# Side-chain swaps in a minibinder for a Veillonella YcxB-like protein

The target is a YcxB-like protein from Veillonella, possibly a single domain of it.

Target sequence: MTKKEAMERFSSGNVQQSIEIHRWVQWIGRILGVLGCVLLVRYMPSEWAARLWYYLLLLCILWWLHGLGESIAFICEKGLVLKRSPLSFGEYFHRLFNGDEYYVFVDYEHIIGFTEAWRELQAMNQHGGIYVIPLDIQLVSYKDKMAMMDAIHRNSSN

Starting binder: MLSRFSPNYEEDYLEYKRKVESMSPAEAFFEILFDNKDYIEDFLKVLEAVKEIESPQLKILIILWYFFFGFFLFRPFLYYYRRRQ

Co-folded model of the target and the binder:
């Protein structure tokens, strides 16, 4: 999901910062993905049935490489936009193809904090109940994690 | 980690902020690797397990399927599964 799409879809105000996984992790992933693709081509089998497995894996690696630079969170004026983790195998595969549907917006006033070592965001609903948003942000840099905490801290003191 | 409503929130927030601000880029990167060391160790076990396979085509297929599906398919599912336990 792009910065502009997040602003339009969630009415969250201006996007102040886009969050993605650590830059070094992205580049290591790109190098390993390209190396994997080269190995698949270099050792491509001649039997058509085995070759189909190689094609499937090659497509999966290319898909993964395409998604490495995706923004997984946005720090906005009114709250955070976060890409949530899947809760089942069905959601896992649906998210691979429909990732934009898995972004959620949470107002700063409703955010309680990050729990379970950055695996969950704990928040309040309108009725005072507490709910949890599962997250997949462990590979985000500590600076960007801190930027999210700073945004919550600045906007929750009123 | 930190709850905004915890009694020690402000103290813990400032401590975490100081830790992050003192980290070099290399230190921050190695902390991410350390936080995920279990997945690295599991991958190394797969490399040892396929060592005996003579066919390079099968060896490469197993290694790359585990690396890309094991890290991406099972990691979110394992989190969800453990949360239910």
């Amino acid at each position: 999901m792009t910065k502009k799409e997040a602003m339009e879809r969630f009415s969250s105000g201006n996007v102040q910062q886009s969050i993605e996984i650590h830059r070094w992790v992205q580049w290591i992933g790109r190098i390993l993905g390209v190396l994997g693709c080269v190995l698949l081509v270099r050792y491509m089998p001649s039997e058509w049935a085995a070759r189909l497995w190689y094609y499937l894996l090659l497509l999966c690696i290319l898909w993964w490489l395409h998604g490495l630079g995706e923004s997984i969170a946005f720090i906005c004026e009114k709250g955070l936009v976060l890409k949530r983790s899947p809760l089942s195998f069905g959601e896992y595969f649906h998210r691979l193809f429909n990732g934009d549907e898995y972004y959620v917006f949470v107002d700063y006033e409703h955010i309680i904090g990050f729990t379970e070592a950055w695996r969950e965001l704990q928040a309040m609903n309108q009725h005072g109940g507490i709910y949890v948003i599962p997250l997949d942000i462990q590979l985000v840099s500590y600076k960007d994690k801190m930027a999210m905490m700073d945004a919550i801290h600045r906007n929750s003191s009123n | 980690m930190l709850s905004r409503f915890s009694p020690n929130y402000e103290e813990d927030y400032l401590e975490y902020k100081r830790k992050v601000e003192s980290m070099s880029p290399a230190e921050a990167f190695f902390e991410i690797l350390f936080d995920n060391k279990d997945y690295i160790e599991d991958f190394l076990k797969v490399l040892e397990a396929v060592k005996e396979i003579e066919s390079p085509q099968l060896k490469i297929l197993i290694i790359l399927w585990y690396f890309f599906f094991g890290f991406f398919l099972f990691r979110p599912f394992l989190y969800y599964y453990r949360r239910r336990q």

None of these binders has been made or tested; all structures and binding effects are computed predictions.

## Design 1: Position 80

The swap p.Tyr80Gln, in the binder's fourth helix, is predicted to improve binding. Tyrosine rests against the target's Leu87, while glutamine keeps that contact and also reaches Pro134. A slimmer, more flexible side chain may fit better among these target loops. This becomes the working design.

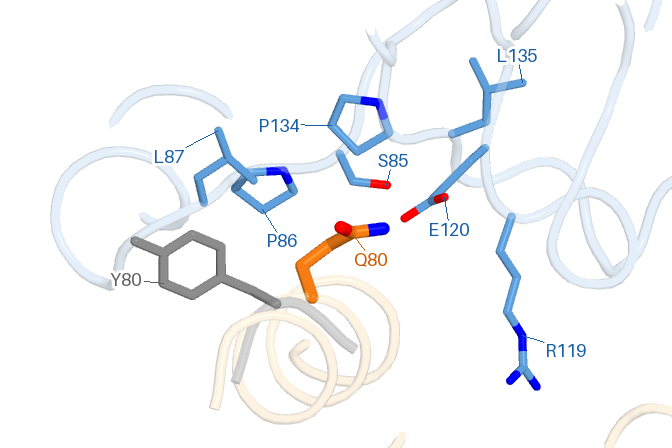
The p.Tyr80Gln site near the target's Leu87 and Pro134, with the old side chain gray, the new one orange and target residues blue. Only one of the repeated predictions is pictured each time, with dashes for its possible hydrogen bonds; the text goes by what most predictions agree on, which may be fewer bonds.

## Design 2: Position 16

With p.Tyr16Leu in the first helix, predicted binding is essentially unchanged. Leucine retains tyrosine's contacts with the target's Trp118 and Met146 and adds Tyr142, Lys145 and Met149. This largely hydrophobic patch seems content without an aromatic ring, but the extra contacts bring no advantage. The working design keeps tyrosine.

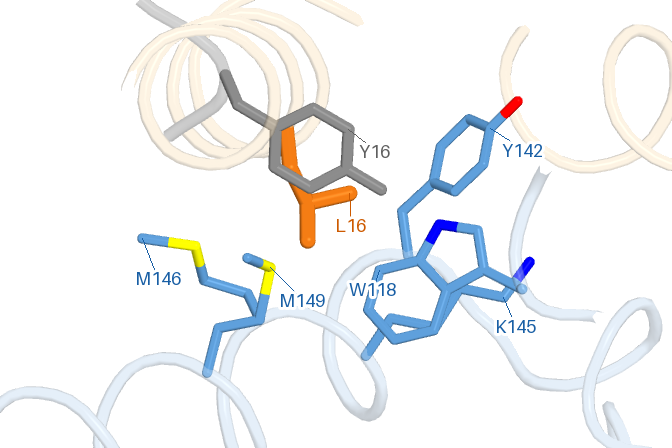
The p.Tyr16Leu swap beside the target's Trp118, Tyr142 and Met146.

## Design 3: Position 77

In the fourth helix, p.Phe77Asn ranks level with the working design. Phenylalanine lies across the target's Leu87, Ser88 and Phe89, whereas asparagine hydrogen-bonds to Ser85 instead. The polar contact may compensate for the lost packing. The swap is not kept.

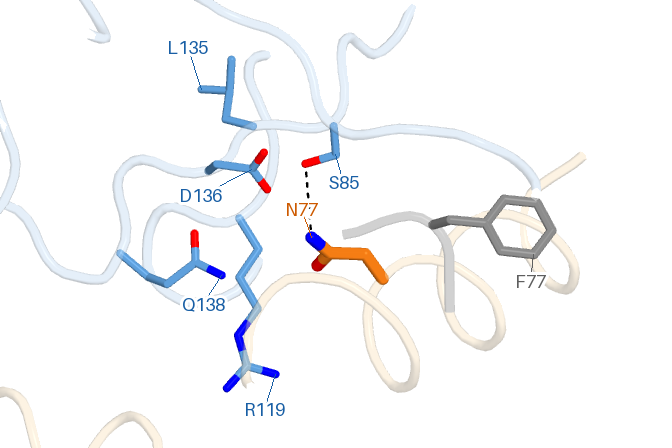
The p.Phe77Asn swap near the target's Ser85 and Asp136, with the old binder overlaid on the new pose.

## Design 4: Positions 17, 29 and 67

Together, p.Lys17Gln, p.Phe29Gln and p.Phe67Met come out behind in the prediction. In the first helix, Gln17 still meets the target's Met146. In the second, Gln29 keeps the target's Trp24 but trades Ile28 for His22. In the third, Met67 only grazes the target's Leu32, which phenylalanine covered. Thinner hydrophobic packing is a plausible cause, though no single swap can be blamed. All are dropped.

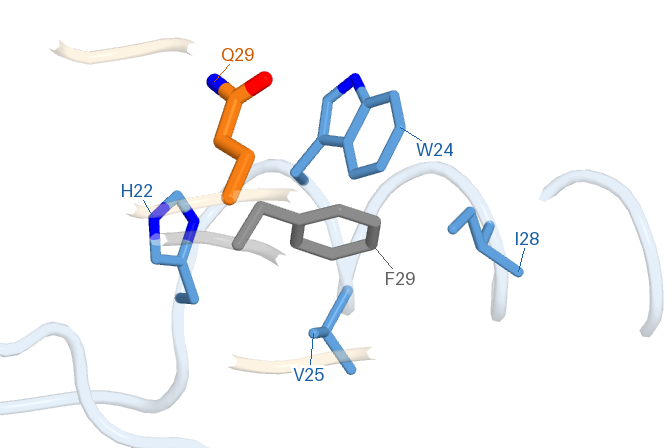
The p.Phe29Gln swap with the target's His22, Trp24, Val25 and Ile28.

## Design 5: Position 31

The second-helix swap p.Glu31Ile is predicted to impair binding. Both side chains lean on the target's Tyr142, so the local contacts offer little explanation. Farther away, the binder's Arg75 loses its salt bridge to the target's Asp136, with no clear link to the swap. Glutamate stays.

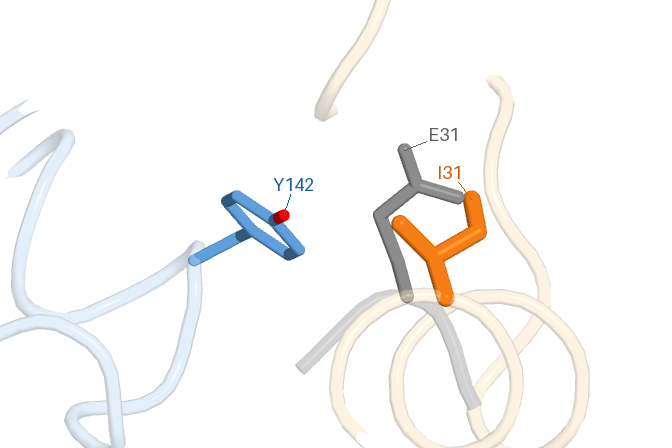
The p.Glu31Ile swap next to the target's Tyr142.

## Design 6: Position 74

Introducing p.Phe74Asn into the fourth helix makes no real difference to the prediction. Phenylalanine sits against the target's Phe89 and Tyr92, while asparagine finds no lasting partner. That aromatic contact appears dispensable here, although the working design retains it.

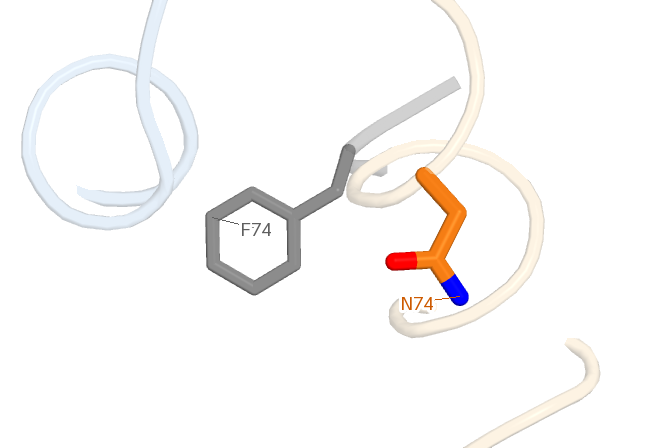
The p.Phe74Asn swap, with the old binder overlaid on the new pose and no target residue near enough to draw.

## Design 7: Position 2

The swap p.Leu2Met, in the binder's N-terminal loop, ranks about the same as the working design. Either residue touches the target's Met149, as might be expected of similarly sized hydrophobic side chains. Leucine remains.

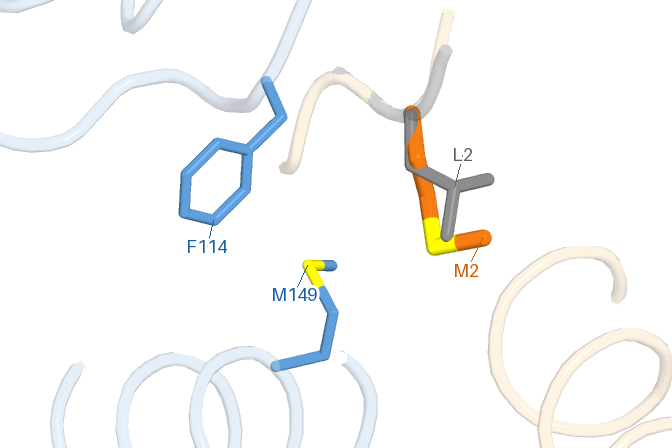
The p.Leu2Met swap beside the target's Phe114 and Met149.

## Design 8: Position 57

With p.Gln57Val in the third helix, the design ranks lower. Glutamine packs against the target's Tyr43, and its backbone hydrogen-bonds to Tyr54. Valine loses that bond and only brushes Tyr43, while the binder's Leu61 and Leu64 lose contact with the target's Trp53 and Gly36, respectively. A short, beta-branched residue may seat this helix less well. The swap is discarded.

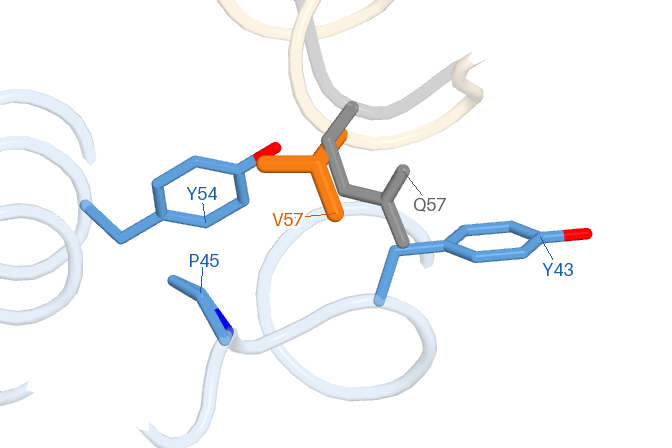
The p.Gln57Val swap among the target's Tyr43, Pro45 and Tyr54.

## Design 9: Positions 10, 35 and 68

The combination of p.Glu10Ile, p.Asp35Asn and p.Phe68Arg is predicted to impair binding. First-helix position 10 hardly reaches the target's His153 either way, and second-helix Asn35 preserves the hydrogen bond to the target's Tyr142. In the third helix, Phe68 nestles among the target's Leu32, Gly33, Ile61 and Trp64, but arginine meets only Trp63 and Trp64. Putting a charge at this hydrophobic site is the likeliest problem, though it is not tested alone. None is kept.

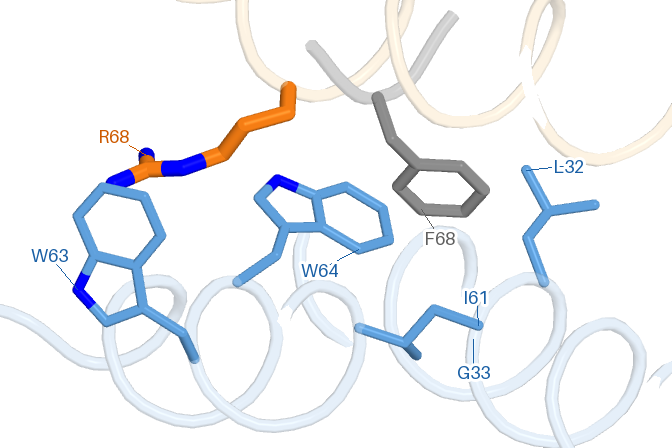
The p.Phe68Arg swap with the target's Leu32, Gly33, Ile61, Trp63 and Trp64.

## Design 10: Position 73

Predicted binding holds steady with p.Leu73Phe in the fourth helix. Leucine contacts the target's Trp64 and Tyr92, and phenylalanine only Trp64. The larger ring seems to be accommodated without adding anything, so leucine stays.

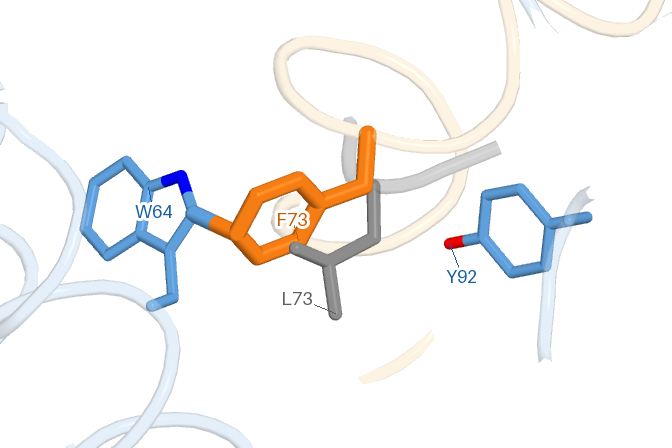
The p.Leu73Phe swap near the target's Trp64 and Tyr92.

## Design 11: Position 28

The second-helix swap p.Ala28Asp comes out ahead in the prediction. Alanine scarcely reaches the target's Tyr142. Aspartate fits against His22, Ser141 and Tyr142 and hydrogen-bonds to the backbone of Tyr142 and Lys143. Those residues begin a target helix, where free backbone NH groups welcome a carboxylate, so helix capping probably explains the gain.

The binder's Lys17 also gains a salt bridge to the target's Asp150. The bridge from binder Arg75 to target Asp136 disappears, suggesting it is not essential. This is the new working design.

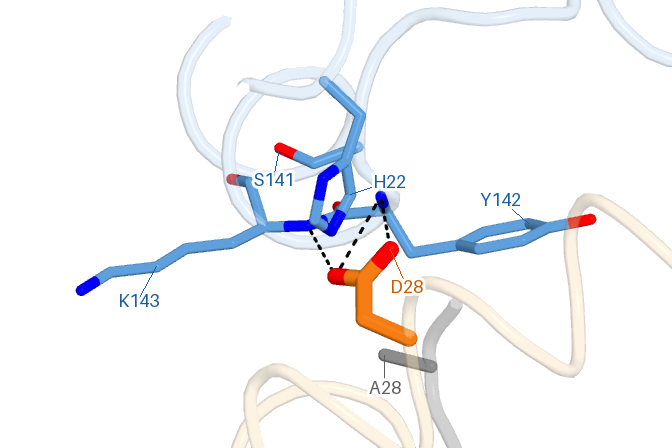
The p.Ala28Asp swap with the target's His22, Ser141, Tyr142 and Lys143.

## Design 12: Position 20

In the first helix, p.Val20Ile leaves the ranking much as it was. Isoleucine touches the target's Tyr142 and Met146 just as valine does, so the added carbon apparently finds nothing useful to fill. Valine is retained.

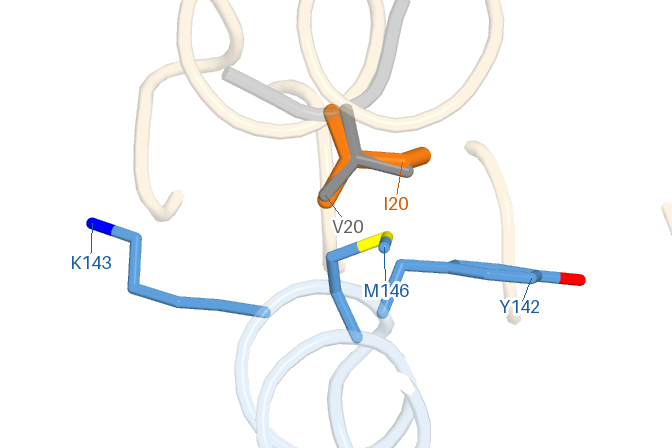
The p.Val20Ile swap beside the target's Tyr142, Lys143 and Met146.

## Design 13: Positions 5, 16 and 76

Made together, p.Phe5Leu, p.Tyr16Phe and p.Pro76Asn are predicted to improve binding. In the N-terminal loop, Leu5 keeps the target's Ile112 but releases Met124. Phe16 adds the target's Tyr142 to its contacts with Trp118 and Met146. In the fourth helix, Pro76 only skims the target's Asp136, whereas asparagine hydrogen-bonds to Ser85, Asp136 and the backbone of Leu135.

That polar network is an attractive explanation, and removing proline may also relax the helix, but the contributions cannot be separated. All three swaps enter the working design.

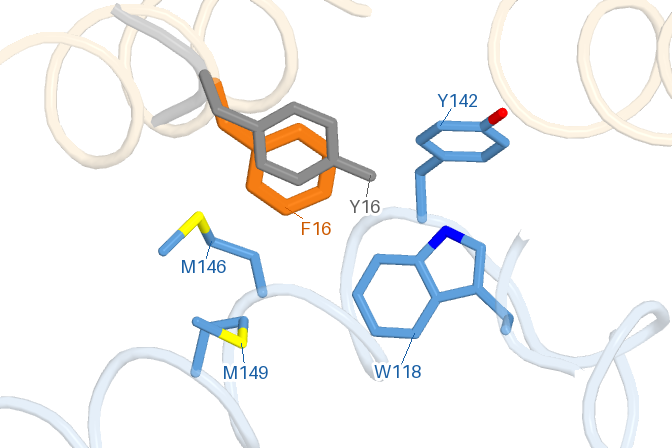
The p.Tyr16Phe swap among the target's Trp118, Tyr142, Met146 and Met149.

## Design 14: Position 13

The first-helix swap p.Tyr13Phe neither helps nor hurts in the prediction. The ring still lies against the target's Met146, Met149 and His153, and simple contact replaces the hydrogen bond to Asp150. The hydroxyl therefore seems optional. The working design keeps tyrosine.

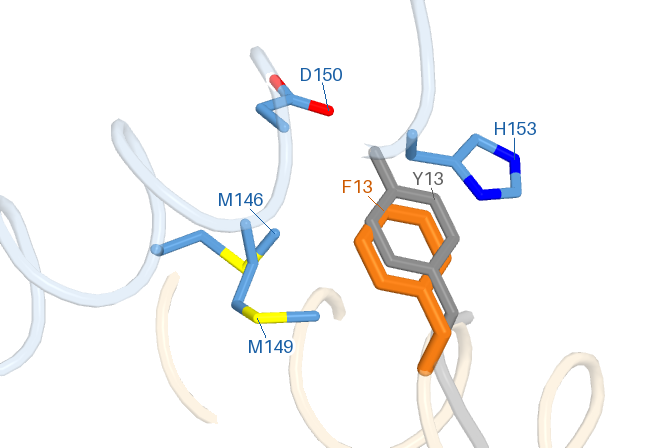
The p.Tyr13Phe swap with the target's Met146, Met149, Asp150 and His153.

## Design 15: Positions 17, 57 and 83

A design carrying p.Lys17Asn, p.Gln57Lys and p.Arg83Tyr ranks lower. Asn17 still touches the target's Met146 but cannot form the salt bridge to Asp150. Lys57 reproduces glutamine's contacts with the target's Tyr43, Pro45 and Tyr54. Fourth-helix Tyr83 stays against the target's Glu116 and Glu120, without arginine's salt bridges to them. Lost charge pairing is a reasonable suspect, though the swaps are not separated. All are left behind.

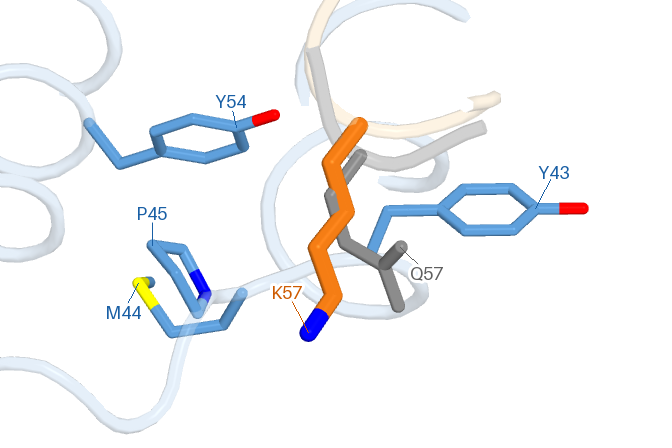
The p.Gln57Lys swap near the target's Tyr43, Pro45 and Tyr54.

## Design 16: Position 77

The swap p.Phe77Tyr comes out behind in the prediction. Phenylalanine now spans the target's Pro86 through Phe89, plus Tyr92, while tyrosine holds no stable contact. The binder's Asn76 also loses its bond to the backbone of the target's Leu135. Since the smaller asparagine was tolerated in an earlier background, the difficulty may be fitting a hydroxyl-tipped ring, rather than polarity itself. Phenylalanine stays.

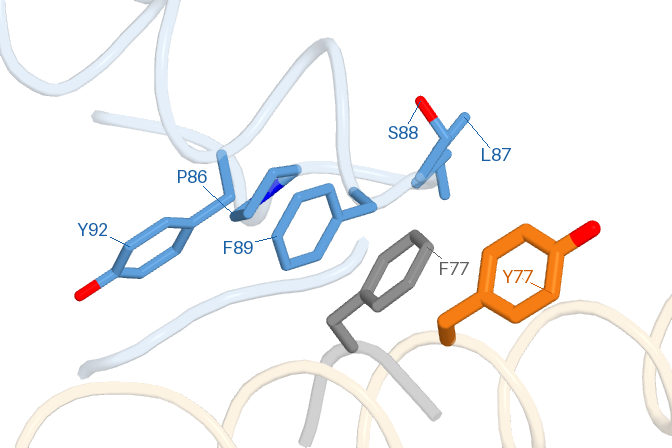
The p.Phe77Tyr swap beside the target's Pro86, Leu87, Phe89 and Tyr92.

## Design 17: Position 64

With p.Leu64Met in the third helix, the prediction hardly moves. Methionine keeps leucine's contacts with the target's Gly36 and Leu57 but misses Leu40. This hydrophobic surface seems to accept either shape, and leucine is retained.

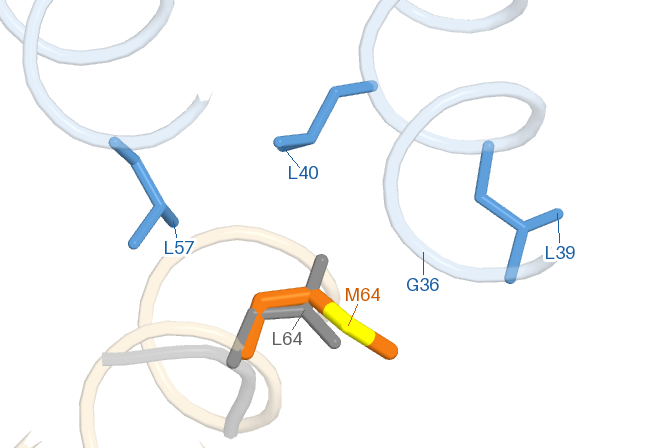
The p.Leu64Met swap among the target's Gly36, Leu39, Leu40 and Leu57.

## Design 18: Position 80

Restoring the starting residue with p.Gln80Tyr is predicted to impair binding. Glutamine here touches the target's Pro134 and hydrogen-bonds to the backbone of Arg119. Tyrosine gives up that bond, although it contacts Leu87, Glu120 and Pro134 and hydrogen-bonds to Glu120. Meanwhile, the binder's Phe77 loses the target's Pro86 and Tyr92, and binder Tyr81 loses target Phe89. The bulky ring may disturb its neighbors' packing. Glutamine stays, in agreement with Design 1.

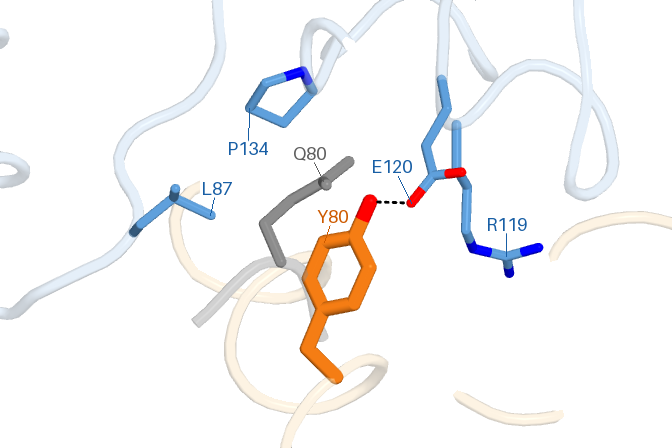
The p.Gln80Tyr swap near the target's Leu87, Arg119, Glu120 and Pro134, with the old binder overlaid on the new pose.

## The final design

The best overall is Design 13, which carries p.Phe5Leu, p.Tyr16Phe, p.Ala28Asp, p.Pro76Asn and p.Tyr80Gln. It ranks far higher than the starting binder, and its interface is predicted with confidence.

Final binder: MLSRLSPNYEEDYLEFKRKVESMSPAEDFFEILFDNKDYIEDFLKVLEAVKEIESPQLKILIILWYFFFGFFLFRNFLYQYRRRQ

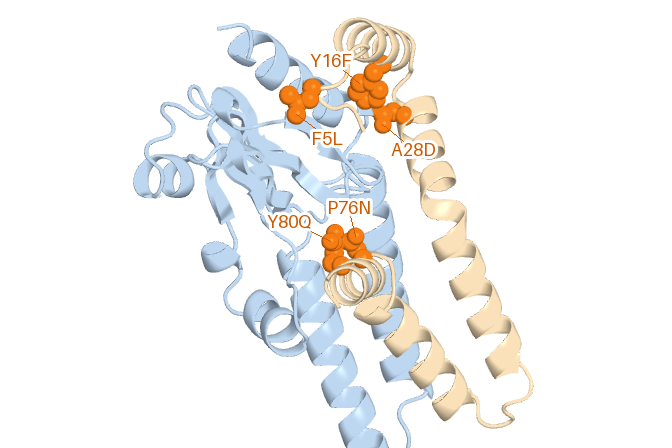
The final complex, with the target pale blue, the binder pale orange and side chains that differ from the start shown as orange spheres.

## What this target wants from a binder

The predictions favor broad hydrophobic coverage with a few well-placed polar groups. Binder positions 13, 16 and 20 need to cover the patch around the target's Met146, apparently with some freedom in which hydrophobic side chain does so. Binder Phe29, Leu61, Leu64, Trp65, Phe67 and Phe68 line the target's helical surface between Trp24 and Ile61. Making positions 29 or 68 polar looks risky, although that evidence comes from combined swaps.

The clearest gains come from aspartate at binder position 28, which appears to cap the target helix beginning at Tyr142, and glutamine at 80, beside the target's Arg119 and Pro134. With less certainty, the predictions favor asparagine at 76 for the target's Ser85 and Asp136, and positive charges at 17 and 83 for the target's Asp150, Glu116 and Glu120.

They argue against tyrosine at binder positions 77 and 80, valine in place of Gln57, and isoleucine in place of Glu31. Conservative hydrophobic exchanges at 2, 20, 64 and 73 bring no predicted benefit, and extra contacts alone do not make a design rank higher.